Designing a nanobody against a VapC ribonuclease

This site on ribonuclease VapC from Thermococcaceae posed a problem of mixed chemistry. Its helices presented phenylalanine, leucine and isoleucine side chains close to acidic and basic ones, so a binder had to negotiate both greasy surface and groups that are costly to strip of water. All structures and outcomes here came from a computational model, not from measurement, and real binding may differ.

Target sequence: MKVYVDVNVLYYFLTANEEFGERARDLLERYSGNMITSALTVWQLYILFRRQKTKLNITDILLDLGIEVVPLTMEILRNAERCKKLDFDDALHYATMRAHGIRTILSNDKDFDKVDVERVF

Starting nanobody (VHH): QVQLQESGGGLVQAGGSLRLSCAVSGIPISFALMYWYRQAPGKQRELVAIIGFLGRTKYADSAKGRFTISRDNTKNTVYLQMDNLKPEDTAVYYCNAIHDLEEYWGQGTQVTVSS

A model of the two together, with the target as the first chain:
């Protein structure tokens, strides 16, 4: 049972967010070993952490968390362009889920309620 | 103020055991990636053990089967249990933490294994 991990859950966990950090940790523990995310998510995390000027590789951190990172392909890009219910970043996450047969997303973003996925947070 | 304080080093005979402690203040280790490194005189610092964000452990080949990394979140402390020590384990041992993508180091504790 694989799940898709959205950037906000990872960000809440990695920053130990005061309100959502423990919730994010519990989700990552529950689905440990069964988690997928996109190369887009890696890019989004680098943007979110840009001011910290860290020497650390976010890809190594995701590997430690047991999260598989899958590529952003031309097919995924085109499918995202056809998704009118989501902004393009969310549409890319959704199209990636579809390409891998994943129906569950770990996310605090209610916009995913507009499409045919189960949002868990 | 994040601080990592190692303790438990010392002189021990070959075949003996030591338990190192790394007391952490300023960050919760339950949200941190924790490492033990060591550095022998004239050598590069090398990884010994990792305890990951979710508690998964990994060991260098030289440590497997003899060393055990663990943590106690209520005491905010990481441990390295070292058994069946050998003279080649002689080194300064360092605690290292990653939290919020920032890296922190302790000052190290000396372990000396005599033959």

Numbering runs sequentially along each chain, not by an antibody scheme. At the start, the binder's CDR1 placed Phe31 against target Phe13 and its neighbours, CDR2 put Phe53 and Leu54 around target Leu65, and CDR3 reached target Phe49 with Leu101. Each variant was built on and compared with the best design so far, called the reference.

1. G52T/H99F/D100L changed CDR2 and CDR3. The binder's Gly52 and His99 had only grazed target Asp64 and Ala16, respectively, while Asp100 lay against target Thr15 and hydrogen-bonded through its backbone to Gln52. The variant ranked lower. Phe99 settled against Ala16 and Leu100 kept the old contacts, but binder Phe53 lost target Leu14 and Ile61. That loss may have outweighed the gains, though no single substitution could be blamed.

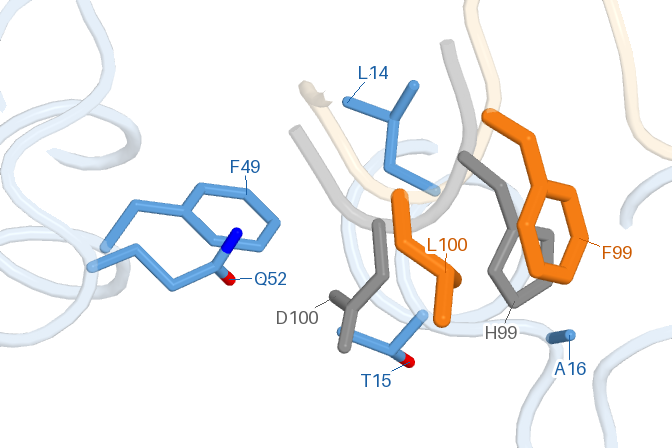
D100L and H99F, with old side chains gray, new ones orange, and target Leu14, Thr15, Ala16, Phe49 and Gln52 blue. Only one of the repeated predictions is pictured each time, with dashes for its possible hydrogen bonds; the description keeps to bonds found in a majority of the models.

2. D100Y put an aromatic ring in place of the CDR3 aspartate beside target Thr15 and Gln52. It was predicted to diminish binding. Tyr100 contacted target Thr15, Phe49 and Gln52, but the backbone hydrogen bond disappeared and binder Phe53 left target Leu14. The ring probably bought its contacts at the expense of the surrounding fit.

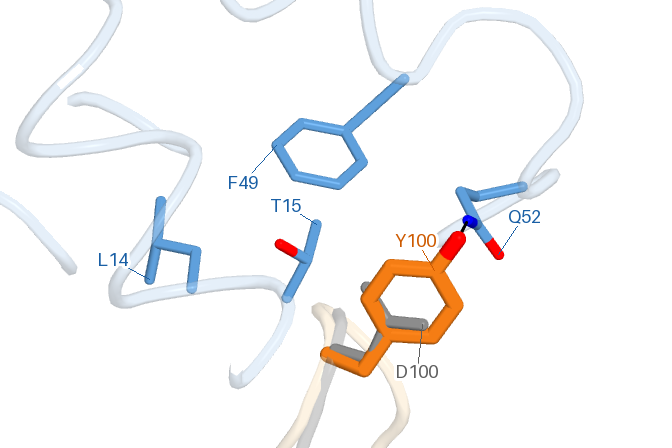
D100Y beside target Leu14, Thr15, Phe49 and Gln52.

3. F31Y/L54P/L101R altered all three CDRs. Phe31 had touched target Phe13, Ala16, Gly21, Glu22 and Arg25; Leu54, target Leu28 and Leu65; and Leu101, target Phe49, Thr54, Ile58 and Ile61. This variant ranked far lower and could not be placed reliably on the target. A charge in a nonpolar patch or a proline constraining CDR2 could have been responsible.

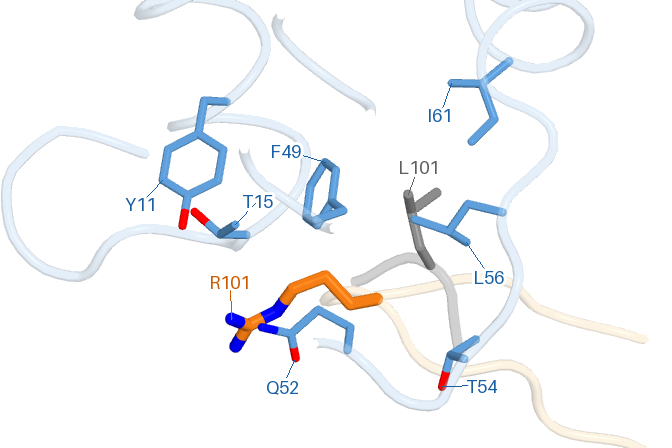
L101R with target residues including Phe49, Thr54, Leu56 and Ile61.

4. G52H gave a side chain to the CDR2 glycine that skimmed target Asp64. Predicted binding was sharply diminished. His52 only brushed target Asp64 and Leu65, while binder Phe53 lost target Leu14 and Ile61, and binder Ser30 lost its backbone bond to target Arg25. The same losses had accompanied threonine here in variant 1, suggesting that a side chain disturbed the seating of the loop.

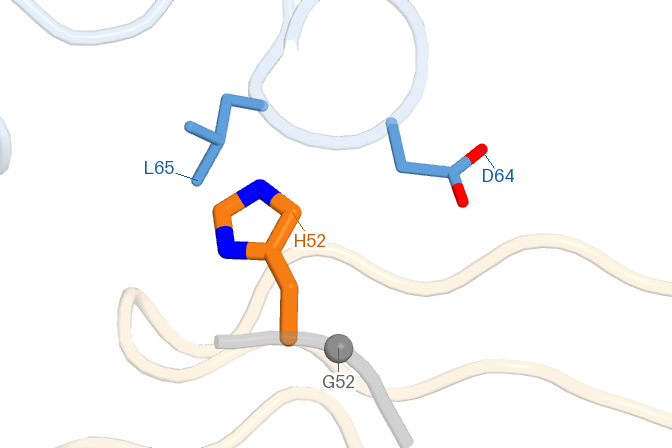
G52H next to target Asp64 and Leu65.

5. L101G removed the CDR3 side chain that lay among target Phe49, Thr54, Ile58 and Ile61. The design ranked far lower, with no dependable bound arrangement. As a lone substitution, it pointed to Leu101 as a hydrophobic anchor, although glycine may also have loosened the loop.

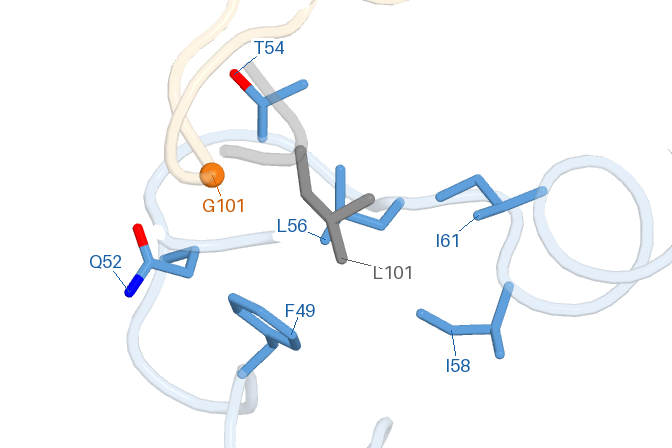
L101G among target Phe49, Thr54, Ile58 and Ile61.

6. D100S replaced the CDR3 aspartate at target Thr15 and Gln52 with a small, neutral residue. It ranked higher and became the reference. Ser100 formed a backbone-to-backbone hydrogen bond with target Leu14, and binder Phe53 gained contact with target Asp64. Shedding charge and some bulk plausibly let the two main chains approach each other.

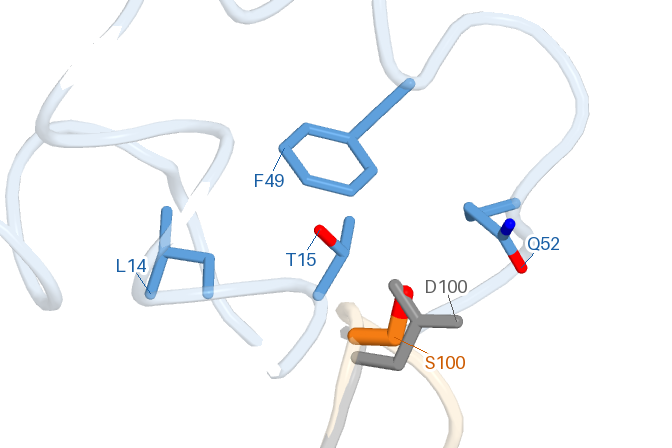
D100S with target Leu14, Thr15, Phe49 and Gln52.

7. P28R exchanged a CDR1 proline that had only slight contact with target Ala16. The ranking was essentially unchanged, so the reference stayed. Arg28 made a salt bridge with target Glu22, while binder Leu101 lost target Ile58. The two may have cancelled, or the ion pair may have been worth little in competition with water.

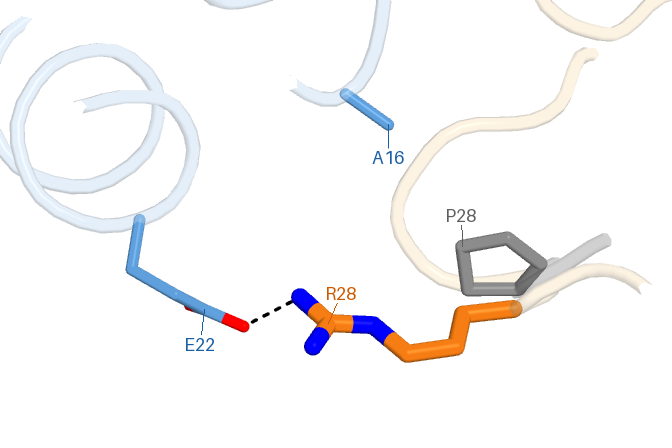
P28R near target Ala16 and Glu22.

8. H99M swapped a CDR3 histidine that lightly touched target Leu14, Thr15 and Ala16. It ranked about level with the reference and was not kept. Met99 was just as peripheral, which probably explained the indifference, although binder Ser100 added a hydrogen bond to the backbone of target Leu14.

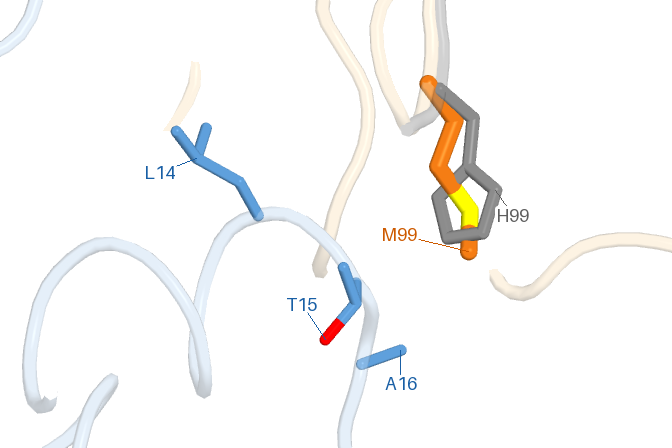
H99M alongside target Leu14, Thr15 and Ala16.

9. S100V put a branched, nonpolar residue where serine had paired its backbone with target Leu14. The substitution was predicted to diminish binding. Val100 rested on target Thr15 without that bond, and binder Leu101 lost target Ile58 and Ile61. A new salt bridge from binder Glu103 to target Lys55 did not compensate. Branching so near the main chain may have displaced CDR3.

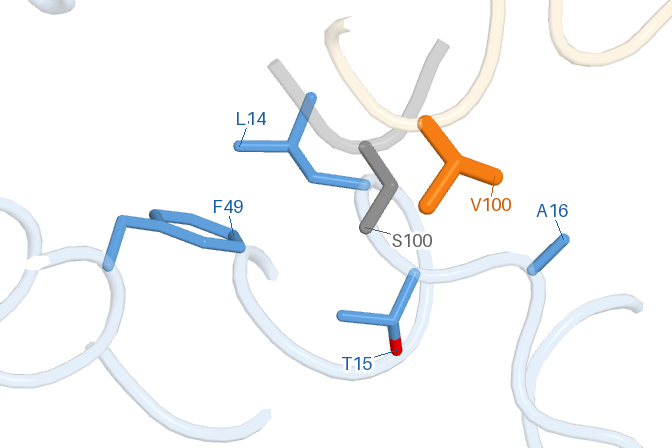
S100V with target Leu14, Thr15, Ala16 and Phe49.

10. L33Y/I98S/L101Q replaced three aliphatic residues. In CDR1, Leu33 had grazed target Leu56 and Asp64; in CDR3, Ile98 had leaned on target Leu56, and Leu101 on the patch around target Phe49. The variant fell far below the reference and gave no trustworthy pose. Weaker hydrophobic anchoring by CDR3 was a likely cause, but the substitutions were not separated.

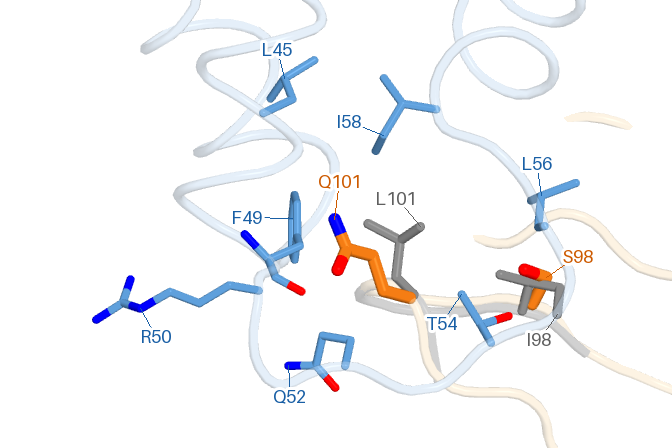
L101Q and I98S laid onto the earlier design's pose, with target Phe49, Thr54, Leu56 and Ile58.

11. L101N put an amide of roughly leucine's size where Leu101 had met target Phe49, Gln52, Thr54, Ile58 and Ile61. It was predicted to diminish binding severely, and the model found no convincing placement. Size alone was apparently insufficient, perhaps because this largely greasy patch could not repay asparagine for its lost water.

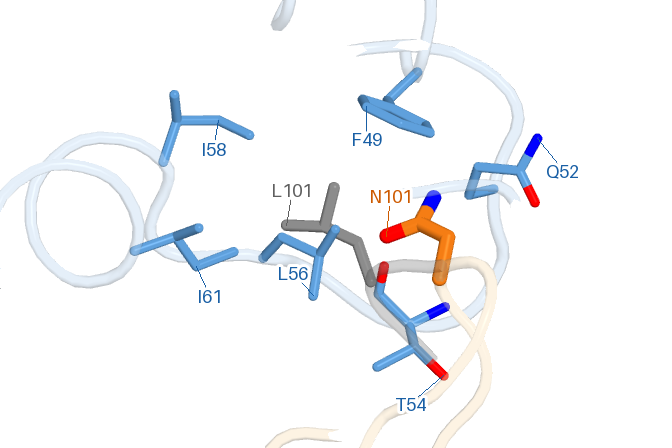
L101N among target Phe49, Gln52, Thr54, Ile58 and Ile61.

12. P28R/L33R/R56K changed three residues with only glancing contacts: CDR1 Pro28 near target Ala16, CDR1 Leu33 near target Leu56 and Asp64, and CDR2 Arg56 near that same aspartate. The combination was predicted to boost binding, and all three were carried forward. Arg28 formed a salt bridge with target Glu22 and Arg33 with target Asp64, while Lys56 had no stable partner. Binder Leu101 lost target Ile58 and Ile61, and binder Phe53 lost target Leu14. Since P28R alone had been neutral, Arg33 was a plausible contributor, but its effect was never isolated.

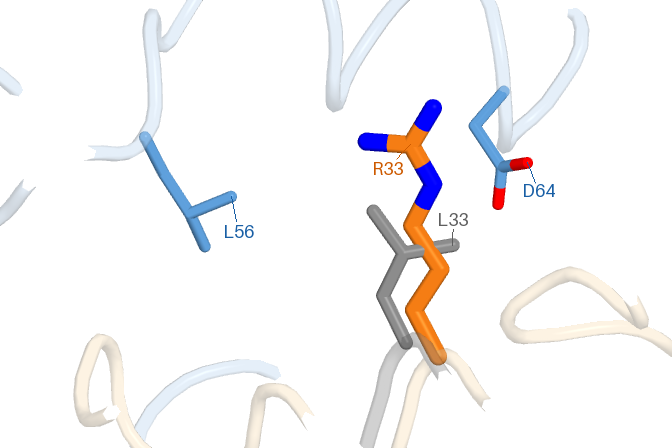
L33R beside target Leu56 and Asp64.

13. L54K introduced a charge where the CDR2 leucine had covered target Leu28 and Leu65. It ranked much lower. Lys54 hydrogen-bonded to target Ser32 and the Leu65 backbone but left Leu28, and binder Arg33 lost its salt bridge to target Asp64. The new polar bonds seemed a poor trade for that nonpolar contact and ion pair.

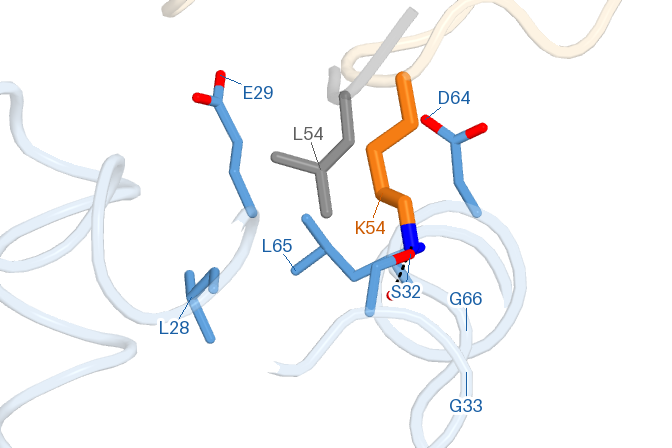
L54K with target residues including Leu28, Ser32, Asp64 and Leu65.

14. F31Y/F53Y/L101Q added polarity to each CDR. Phe31 had sat against target Phe13, Ala16, Gly21, Glu22 and Arg25; Phe53 against target Phe13, Ile61, Asp64 and Leu65; and Leu101 against target Phe49 and Thr54. The variant ranked lower. Tyr31 hydrogen-bonded to the backbone of target Glu22 but lost Arg25, Tyr53 added target Leu56, and Gln101 bonded to the backbone of target Lys55 and Leu56. Burying polar groups may have cost more than these bonds returned, although glutamine at 101 was compatible with a defined pose this time.

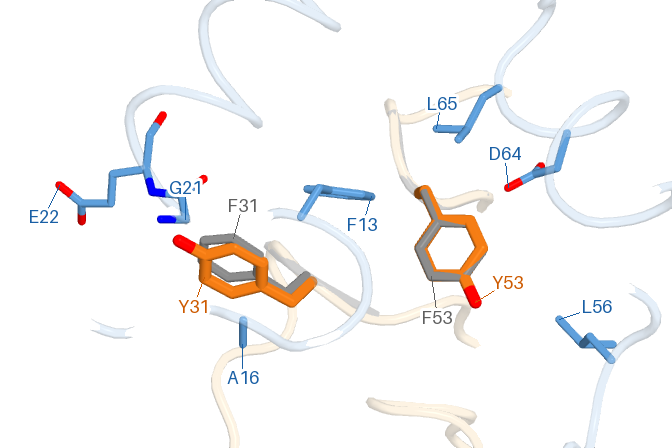
F53Y and F31Y with target Phe13, Ala16, Glu22, Leu56, Asp64 and Leu65.

15. K56H replaced a CDR2 lysine that had no persistent contact with the target. Predicted binding was diminished. His56 just reached target Ser32, and binder Leu101 regained target Ile61. These contacts did not explain the decline.

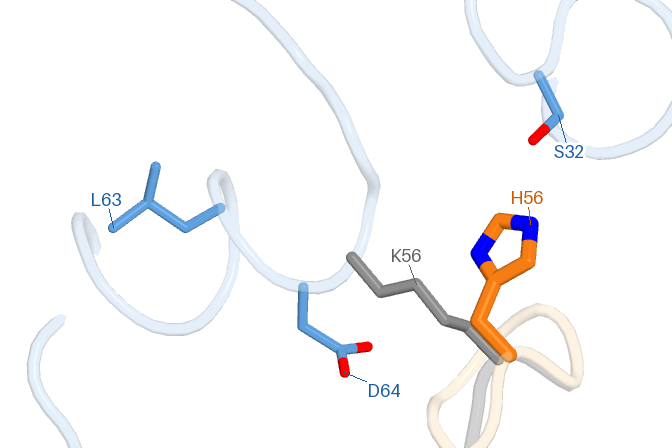
K56H near target Ser32, Leu63 and Asp64.

16. G52N placed an amide at the CDR2 glycine bordering target Asp64. The result ranked far lower. Asn52 hydrogen-bonded to both the side chain and backbone of Asp64, but binder Phe53 lost its own backbone bond to that residue, and binder Leu54 lost target Leu28. As with threonine and histidine, the neighbours suffered, implying that the loop relied on glycine's small size or backbone freedom.

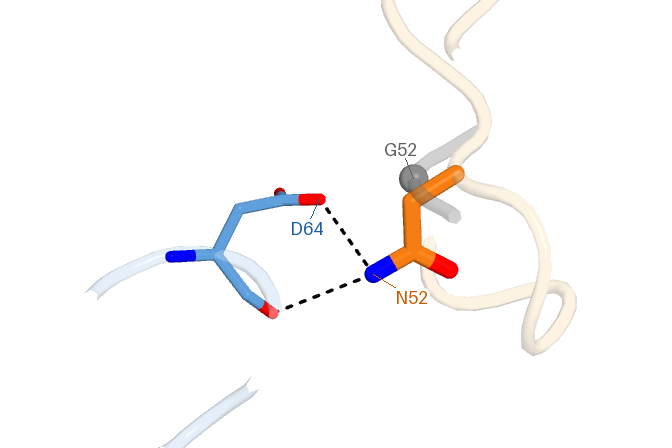
G52N next to target Asp64.

17. S100N lengthened the CDR3 serine, which in this reference hydrogen-bonded to the backbone of target Thr15. It ranked higher and was kept. Asn100 lay against Thr15 and paired its backbone with target Leu14, while binder Phe53 recovered Leu14 and binder Leu101 recovered target Ile61. Asparagine closely resembles the original aspartate in shape, so a compact polar group without the charge seemed to suit this spot.

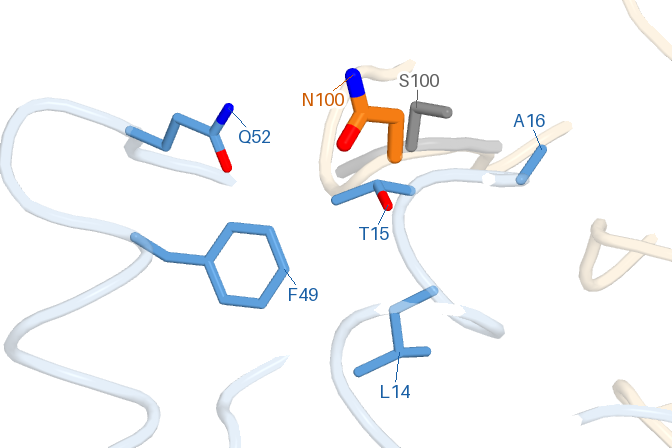
S100N with target Leu14, Thr15, Ala16, Phe49 and Gln52.

Variant 17 was the best design overall. It carried P28R/L33R/R56K/D100N relative to the start, ranked far higher than the starting nanobody, and had a confidently predicted interface.

Final sequence: QVQLQESGGGLVQAGGSLRLSCAVSGIRISFARMYWYRQAPGKQRELVAIIGFLGKTKYADSAKGRFTISRDNTKNTVYLQMDNLKPEDTAVYYCNAIHNLEEYWGQGTQVTVSS

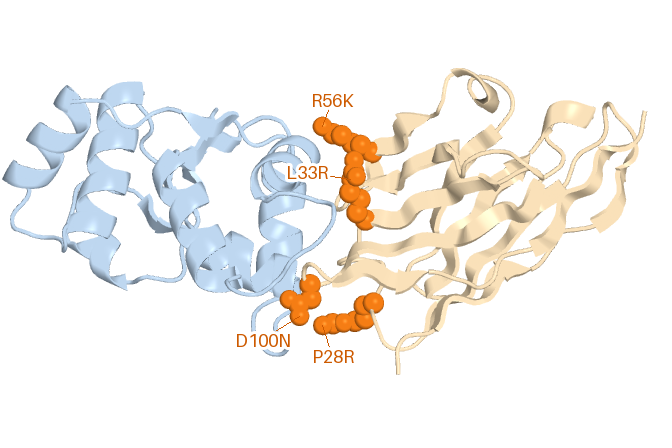
The final complex, with the target pale blue, the binder pale orange, and side chains that differ from the start as orange spheres.

For this target, the predictions favored a hydrophobic core supplied by all three CDRs: Phe31 against target Phe13 and the helix bearing Arg25, Phe53 among target Phe13, Leu14, Ile61 and Leu65, Leu54 on target Leu28 and Leu65, and Leu101 on target Phe49 and Ile61. Single substitutions supported the two leucines, whereas the case for the phenylalanines rested on contacts and combined changes. Beside that core, the model preferred glycine at binder position 52 and a compact, neutral, polar residue at 100, with its backbone able to meet target Leu14.

Around the core, the favored design matched the target's charges. Binder Arg28 and Arg33, which arrived together with Lys56, paired with target Glu22 and Asp64. Target Lys55 formed a salt bridge with binder Glu103 and hydrogen bonds with binder Tyr37 and Asn96.

The predictions argued against enlarging binder position 52, putting lysine at 54 or histidine at 56, using bulky or nonpolar residues at 100, and shrinking 101 or making it polar. Extra hydrogen bonds were generally not expected to boost binding when they came at the expense of the hydrophobic core.